# Antibody recognition of a CI repressor helix-turn-helix domain

The target is the bacteriophage CI repressor helix-turn-helix domain-containing protein from Flavobacterium.

Target sequence: MNDATSRFLDVYEYLKTKKIVKNSRDFANELNISTSLFTEISKKRTNAGMIPIQNLIKKYKDIDANWLLTGEGSMIKNSSIEININYKELAEARLEIISLKDEKIEWLNKELKKKKGL

Starting antibody, VH and VL, each numbered sequentially: VH: QVQLVQSGAEVKKPGASVKVSCKASGYISTDDDYHWVRQAPGQGLEWMGETYGGGSGTTYNEKFKGKATMTRDTSTSTAYMELSSLRSEDTAVYYCTIRVYDSTYRTYWGQGTLVTVSS VL: DIVMTQTPLSLSVTPGQPASISCRSSQSFSPDPDHILIEWYLQKPGQSPKLLIYKASNRASGVPDRFSGSGSGTGFTLKISRVEAEDVGVYYCFQRNSDDPTFGGGTKLEIK

This is the structural model for those sequences.
Amino acid sequence: MNDATSRFLDVYEYLKTKKIVKNSRDFANELNISTSLFTEISKKRTNAGMIPIQNLIKKYKDIDANWLLTGEGSMIKNSSIEININYKELAEARLEIISLKDEKIEWLNKELKKKKGL
Amino acid sequence: QVQLVQSGAEVKKPGASVKVSCKASGYISTDDDYHWVRQAPGQGLEWMGETYGGGSGTTYNEKFKGKATMTRDTSTSTAYMELSSLRSEDTAVYYCTIRVYDSTYRTYWGQGTLVTVSS
Amino acid sequence: DIVMTQTPLSLSVTPGQPASISCRSSQSFSPDPDHILIEWYLQKPGQSPKLLIYKASNRASGVPDRFSGSGSGTGFTLKISRVEAEDVGVYYCFQRNSDDPTFGGGTKLEIK
């Protein structure tokens, strides 16, 4: 049994733990494969293969295809979305800091003019 | 060696119930699946249902839902198939079979149990 | 249900001659050959069925090499290169690719 099949089965256990799928029959039906085929895969008599893996990725969008096929990275790809949210927040915070610094420069310039008058 | 021994032939009247047993001896695992197949006299084979190993439940052929009840007792390595409300068309030989989960892809069949339903 | 249609219904073969049995399904199976769960069984007179071929083309343990299976999509074939007297019986194809597995109707092999 190849490594991608092991990760395919890890996804099944994850989805079952999260109660997204109830059991092997439910999972097989969601992937448009028979319970017999899933049983052959889960019992290590055949690999998951292209079609079940493709169907898994198409059905469960949060699963990282690169991780499933190569083992690199994480099972769940939500980390990319969180990074994008953090970028927006960082950009907004930086704009706010720039605005405050501009106000401070203006204030300091006014203070300099007051001291030259006295 | 794995051997499946089924209970003996039964003669029943219409409306009765029958329970066929299938005892496995030799090396089998609680993860192995039991299947039931029937064969009416002079007819072909008909798949009835399957009890999955590892406590994963039972799947019935739609034709036999409500008619057949398939159970297993892992402590005695015995599977059971009960038929209710017997009719003459239920006269058949009933086979149990196991798929052993290993790389050798082995299957074993019981000797069959003849159930005759007549008035 | 997936209907498995076997042809011929019976055949008589002179010992030593080849035999070929066809099984056609009402639906196509996986293009991946490792996911084609087609099996062939032989039921000799008075005996329980015995597995000959699994996954369309793999011989079960103890099955002579004169038996071979092939096929994909909707068409599957069991071939016996040289029929022997012990090959007499009824041959069944069987699919487990659906949640309601089904047998073909059977093909009776006799010796001329």

The structures and the effects on binding described here are all computed by prediction models; none has been measured.

## 1. VH T to D at position 59

T59 lies in CDR-H2 and only grazes target R25. The substitution places an acid beside that basic residue. In silico, the variant's affinity is about on par with that of the parent sequence, which is retained. D59 does pack against R25 and forms a salt bridge with it, while VL P31 gains contact with target I51. The new charge pair may simply repay its own cost, for instance that of stripping water from both partners.

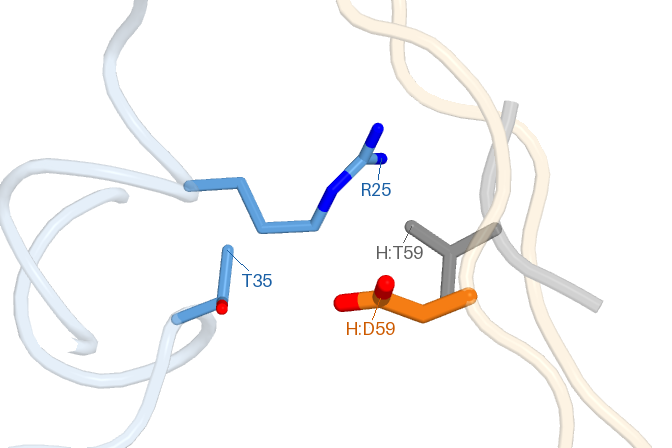
VH T to D at position 59 (old side chain gray, new one orange), with target residues R25 and T35 in blue. Here and below, any dashes link polar atoms that lie close in one sampled model; the description keeps to bonds found in a majority of the models.

## 2. VH Y to R at position 105, with VL D to N at position 34

Y105, in CDR-H3, packs on target E40 and R45. D34, in CDR-L1, hydrogen-bonds to T46 through its backbone. All told, this candidate is predicted to bind the target more weakly, and the parent sequence stands. The model does not settle on a placement for it, so there are no new contacts to read. An arginine near R45 may suffer charge repulsion, but the two substitutions cannot be separated.

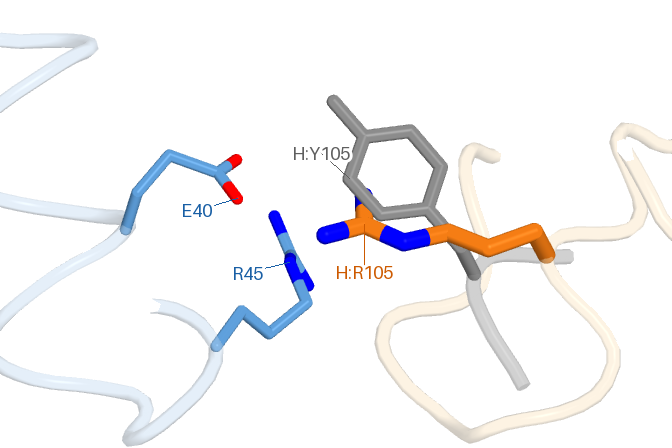
VH Y to R at position 105, laid onto the earlier design's pose, with target residues E40 and R45.

## 3. VL N to Q at position 97

N97, in CDR-L3, hydrogen-bonds to target S34 through its backbone. The substitution keeps the amide and lengthens the side chain by one carbon. It may render the binder less potent at binding the target than the parent sequence, which is kept. No reliable pose emerges. Since the chemistry is otherwise conserved, the extra length is the likeliest culprit, perhaps by disturbing the loop.

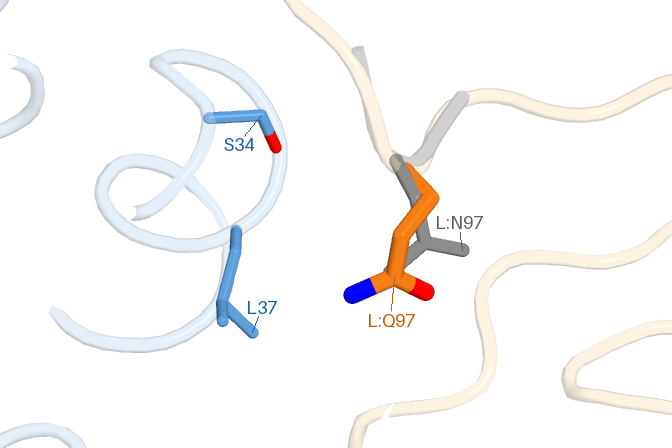
VL N to Q at position 97, laid onto the earlier design's pose, with target residues S34 and L37.

## 4. VH Y to L at position 101, with VL S to N at position 98

Y101, in CDR-H3, packs on target T39, K43 and R45. S98, in CDR-L3, makes only glancing contact with S34. There is reason to expect that this pair makes binding to the target weaker, so the parent sequence is unchanged. The predicted pose is too uncertain to interpret. Leucine lacks tyrosine's aromatic ring and hydroxyl, a plausible loss beside two basic residues, though S98N may also contribute.

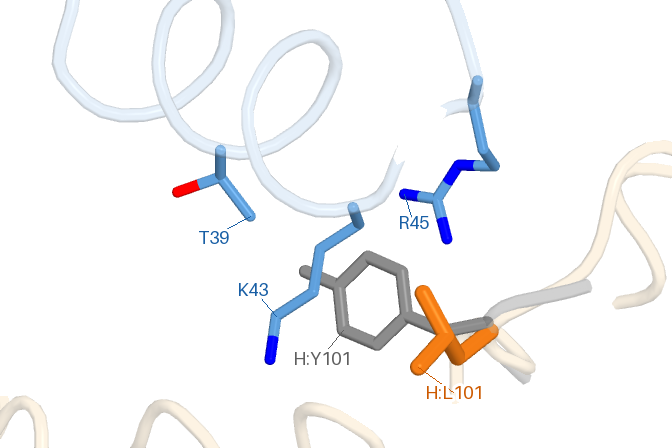
VH Y to L at position 101, laid onto the earlier design's pose, with target residues T39, K43 and R45.

## 5. VH Y to F at position 52 and G to E at position 57

Both positions are in CDR-H2. Y52 packs on target T35, while G57 makes no lasting contact. The variant's affinity probably rises above that of the parent sequence, and both substitutions are carried forward. F52 now packs on T35 and T39. E57 packs on N23 and hydrogen-bonds through its side chain to S24, both to its backbone and to the residue itself. VL P31 also reaches I51. The likely gain is polar contact where glycine offered no side chain, but the share owed to each substitution is unknown.

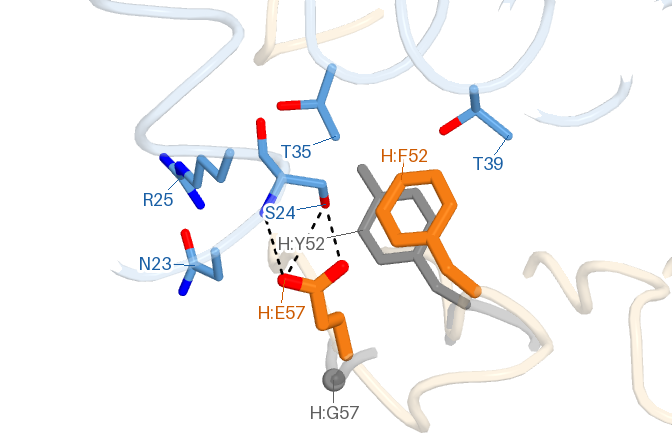
VH Y to F at position 52 and G to E at position 57, with target residues N23, S24, R25, T35 and T39.

## 6. VH D to L at position 31, with VL S to T at position 98

D31, in CDR-H1, hydrogen-bonds to target K43 through its backbone; S98 again only brushes S34. In silico, the double variant's affinity declines sharply relative to the parent sequence, which remains in place. Its pose is unresolved. Replacing an acid near a lysine with a greasy side chain probably removes favorable electrostatics, although the threonine cannot be excluded as a contributor.

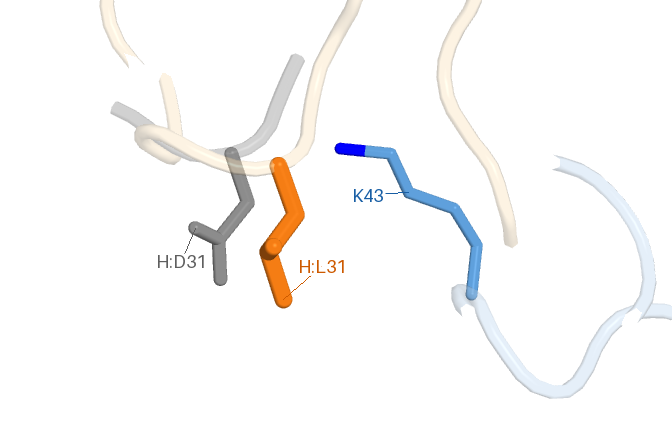
VH D to L at position 31, laid onto the earlier design's pose, with target residue K43.

## 7. VL H to N at position 35

H35, in CDR-L1, packs on target L37 and P52, and its side chain hydrogen-bonds to the backbone of N47 and A48. All told, the asparagine variant is predicted to bind the target more strongly, and it becomes the new parent sequence. N35 keeps its packing on L37 and hydrogen-bonds to the backbone of N47 and G49. Elsewhere, VH D33 forms a salt bridge with R45, though it also sits near the like-charged E40, and F52 adds contact with S36. A compact amide probably suits this stretch of exposed backbone better than the bulkier imidazole.

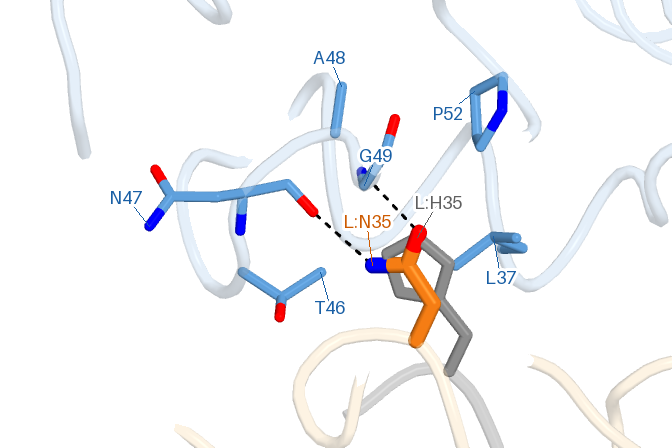
VL H to N at position 35, with target residues L37, T46, N47, A48, G49 and P52.

## 8. VH D to Y at position 102

D102, in CDR-H3, has no steady contact with the target. The substitution may render the binder less potent at binding the target than the parent sequence, which is retained. Y102 merely skims R45. V100 gains a backbone hydrogen bond to R45, but F52 loses S36 and Y105 loses its packing on E40. The large ring probably crowds its neighbors without earning much contact itself.

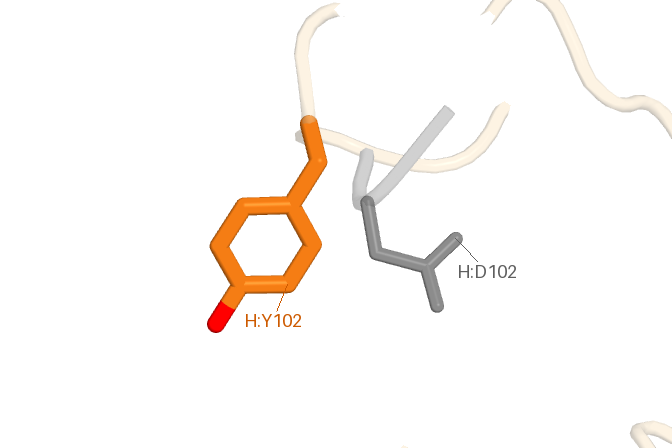
VH D to Y at position 102; no target residue lies close enough to be drawn.

## 9. VL K to N at position 55

K55, in CDR-L2, hydrogen-bonds to target T46 in the current parent. There is reason to expect that the substitution makes binding to the target weaker, and it is not adopted. N55 has no lasting contact, probably because its side chain is too short. V100 gains a backbone hydrogen bond to R45, but D33 loses its salt bridge with R45 and F52 its contact with S36.

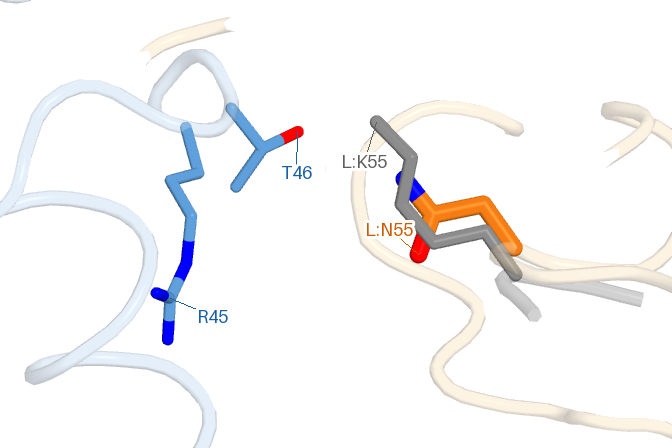
VL K to N at position 55, with target residues R45 and T46.

## 10. VH D to L at position 33, F to L at position 52 and Y to E at position 101

D33, in CDR-H1, forms salt bridges with target K43 and R45 while lying near E40. F52 packs on T35, S36 and T39, and Y101 on K43. The triple variant's affinity probably sinks far below that of the parent sequence, which stays. L33 and E101 make only marginal contacts and L52 none that lasts. D31 gains a salt bridge with K43, but this does not appear to compensate. Lost charge pairing and aromatic packing together offer a reasonable explanation, without showing which matters most.

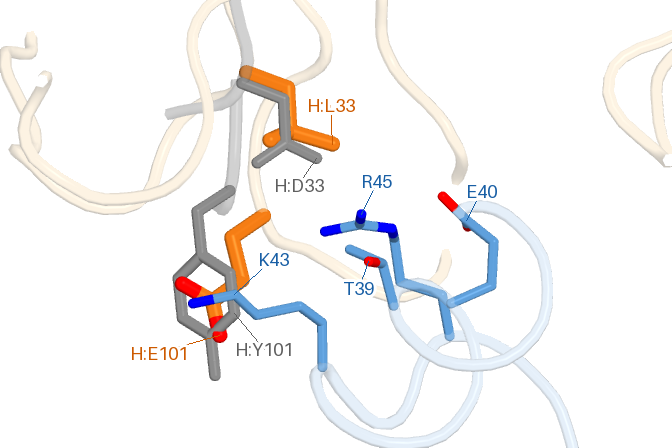
VH Y to E at position 101 and D to L at position 33, with target residues T39, E40, K43 and R45.

## 11. VH F to I at position 52 and Y to R at position 105

F52 packs on target T35, S36 and T39; Y105 packs on E40 and hydrogen-bonds to it. In silico, this candidate's affinity is roughly on par with that of the parent sequence, which is kept. I52 touches its surroundings only lightly. R105 forms a salt bridge with E40 and hydrogen-bonds to the backbone of R45, but also brings like charge close to R45. Gains and losses may cancel.

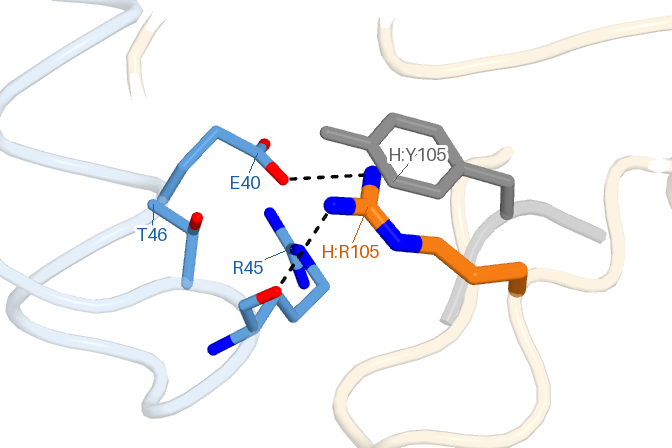
VH Y to R at position 105, with target residues E40, R45 and T46.

## 12. VH G to D at position 55 and T to S at position 58, with VL D to P at position 100

In CDR-H2, G55 has no steady contact, while T58 hydrogen-bonds to target R25 through its backbone. D100, in CDR-L3, does not engage the target. All told, the triple variant is predicted to bind the target much more strongly, and all three substitutions enter the new parent sequence. D55 forms a salt bridge with R25, and F52 now packs on the same residue. S58 and P100 make no lasting contact, and D33 loses its salt bridges. The new acid opposite R25 is the most visible explanation, but no candidate tests it alone.

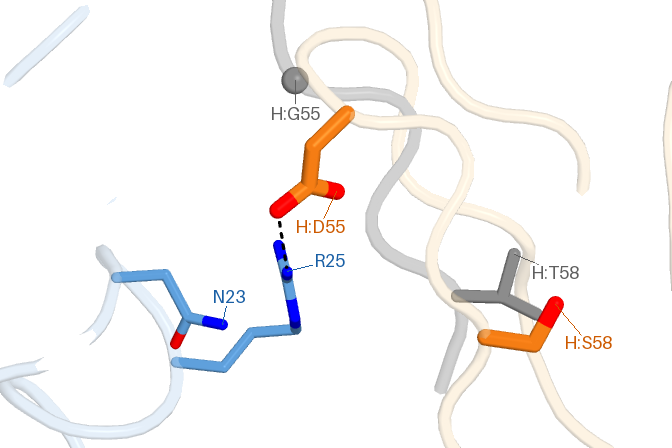
VH G to D at position 55 and T to S at position 58, with target residues N23 and R25.

## 13. VH F to L at position 52 and Y to W at position 105, with VL L to V at position 37

F52 packs on target R25. Y105 packs on R45 and hydrogen-bonds to its backbone, and L37, in CDR-L1, packs on S36, L37 and E40. Together the substitutions may render the binder far less potent at binding the target than the parent sequence, which remains. L52 loses its contact, W105 packs on E40 and R45, and V37 retains only L37. The D55 salt bridge with R25 also disappears. Smaller side chains at two positions probably leave contacts unfilled.

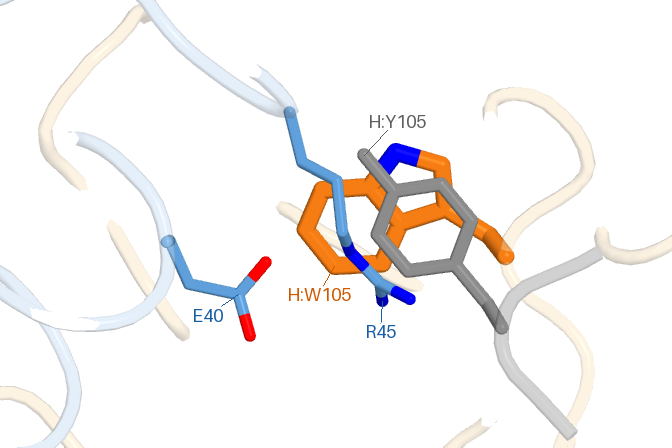
VH Y to W at position 105, with target residues E40 and R45.

## 14. VH T to D at position 59, with VL R to T at position 96

T59 now packs on target R25. R96, in CDR-L3, forms a salt bridge with E40, packs on S36 and hydrogen-bonds to S34 through its backbone. There is reason to expect that this pair makes binding to the target weaker, so the parent sequence is unchanged. D59 barely meets R25 and T35. T96 keeps the S34 and S36 contacts but, being uncharged, cannot pair with E40, a likely part of the loss.

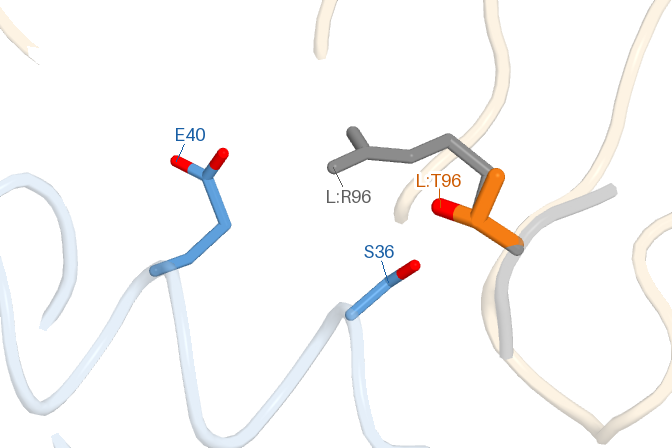
VL R to T at position 96, with target residues S36 and E40.

## 15. VL K to N at position 55

In the current parent, the K55 side chain hydrogen-bonds to the backbone of target R45. The asparagine variant's affinity probably stays about level with that of the parent sequence, which is kept. N55 again finds no steady contact. Unlike in the earlier background, there is no D33 salt bridge to lose, which may be why the change costs less here.

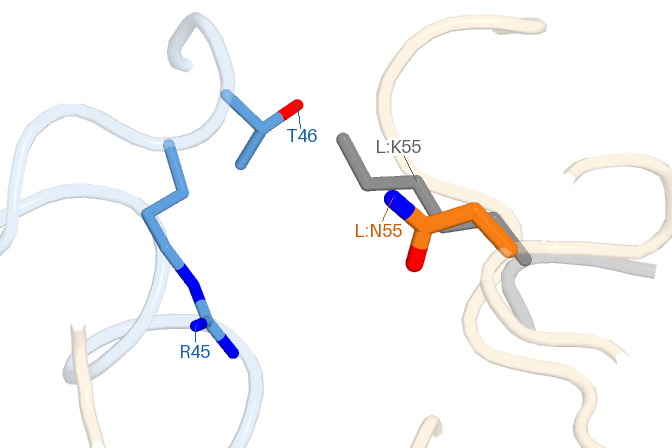
VL K to N at position 55, with target residues R45 and T46.

## 16. VH D to P at position 55 and Y to F at position 101

D55 forms a salt bridge with target R25, and Y101 packs on T39, K43 and R45. In silico, the double variant's affinity falls far below that of the parent sequence, which is retained. P55 makes no lasting contact, and F101 packs only on K43. Proline cannot replace the acid's charge, a probable contributor, but the change at position 101 came with it.

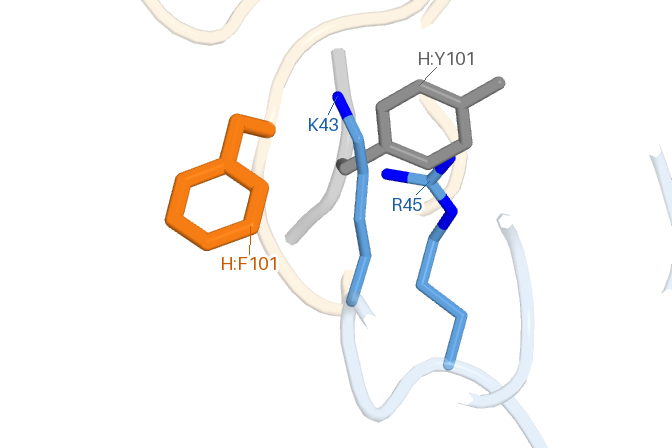
VH Y to F at position 101, with the old binder laid onto the new pose and target residues K43 and R45.

## The resulting antibody

The best predicted design is the parent sequence established by the twelfth candidate. It is expected to bind far more strongly than the starting antibody.

Best design, VH and VL: VH: QVQLVQSGAEVKKPGASVKVSCKASGYISTDDDYHWVRQAPGQGLEWMGETFGGDSESTYNEKFKGKATMTRDTSTSTAYMELSSLRSEDTAVYYCTIRVYDSTYRTYWGQGTLVTVSS VL: DIVMTQTPLSLSVTPGQPASISCRSSQSFSPDPDNILIEWYLQKPGQSPKLLIYKASNRASGVPDRFSGSGSGTGFTLKISRVEAEDVGVYYCFQRNSDPPTFGGGTKLEIK

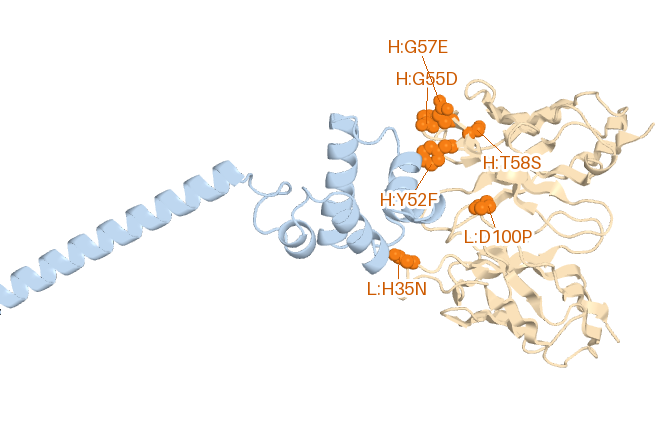
The whole final complex, target pale blue and binder pale orange, with side chains that differ from the start as orange spheres.

## What this target wants from a binder

The predictions favor a CDR-H2 that offers acidic and polar side chains to the target's N23 to R25 stretch. E57 can reach S24, and D55 can pair with R25. Placement matters: an acid at position 59 brings no gain alone. At position 52 an aromatic residue looks preferable, since leucine appears only in much weaker candidates, though always in company; isoleucine is tolerated in one combination.

Around K43 and R45, Y101 is best kept: leucine, glutamate and phenylalanine all occur in weaker combinations. Y105 also looks sound, as arginine gives mixed results and tryptophan appears in a much weaker candidate. Acids at VH positions 31 and 33 are prudent to keep, although their replacements were never tested alone. A bulky tyrosine at position 102 is disfavored.

On VL, a compact amide at position 35 suits the exposed backbone around N47 to G49. L37 fills a nonpolar contact, and R96 answers E40; both are worth keeping, with the caution that their replacements came in combinations. N97 should not be lengthened to glutamine. K55 is useful in one background and nearly dispensable in another, a reminder that a side chain's value depends on the interface around it.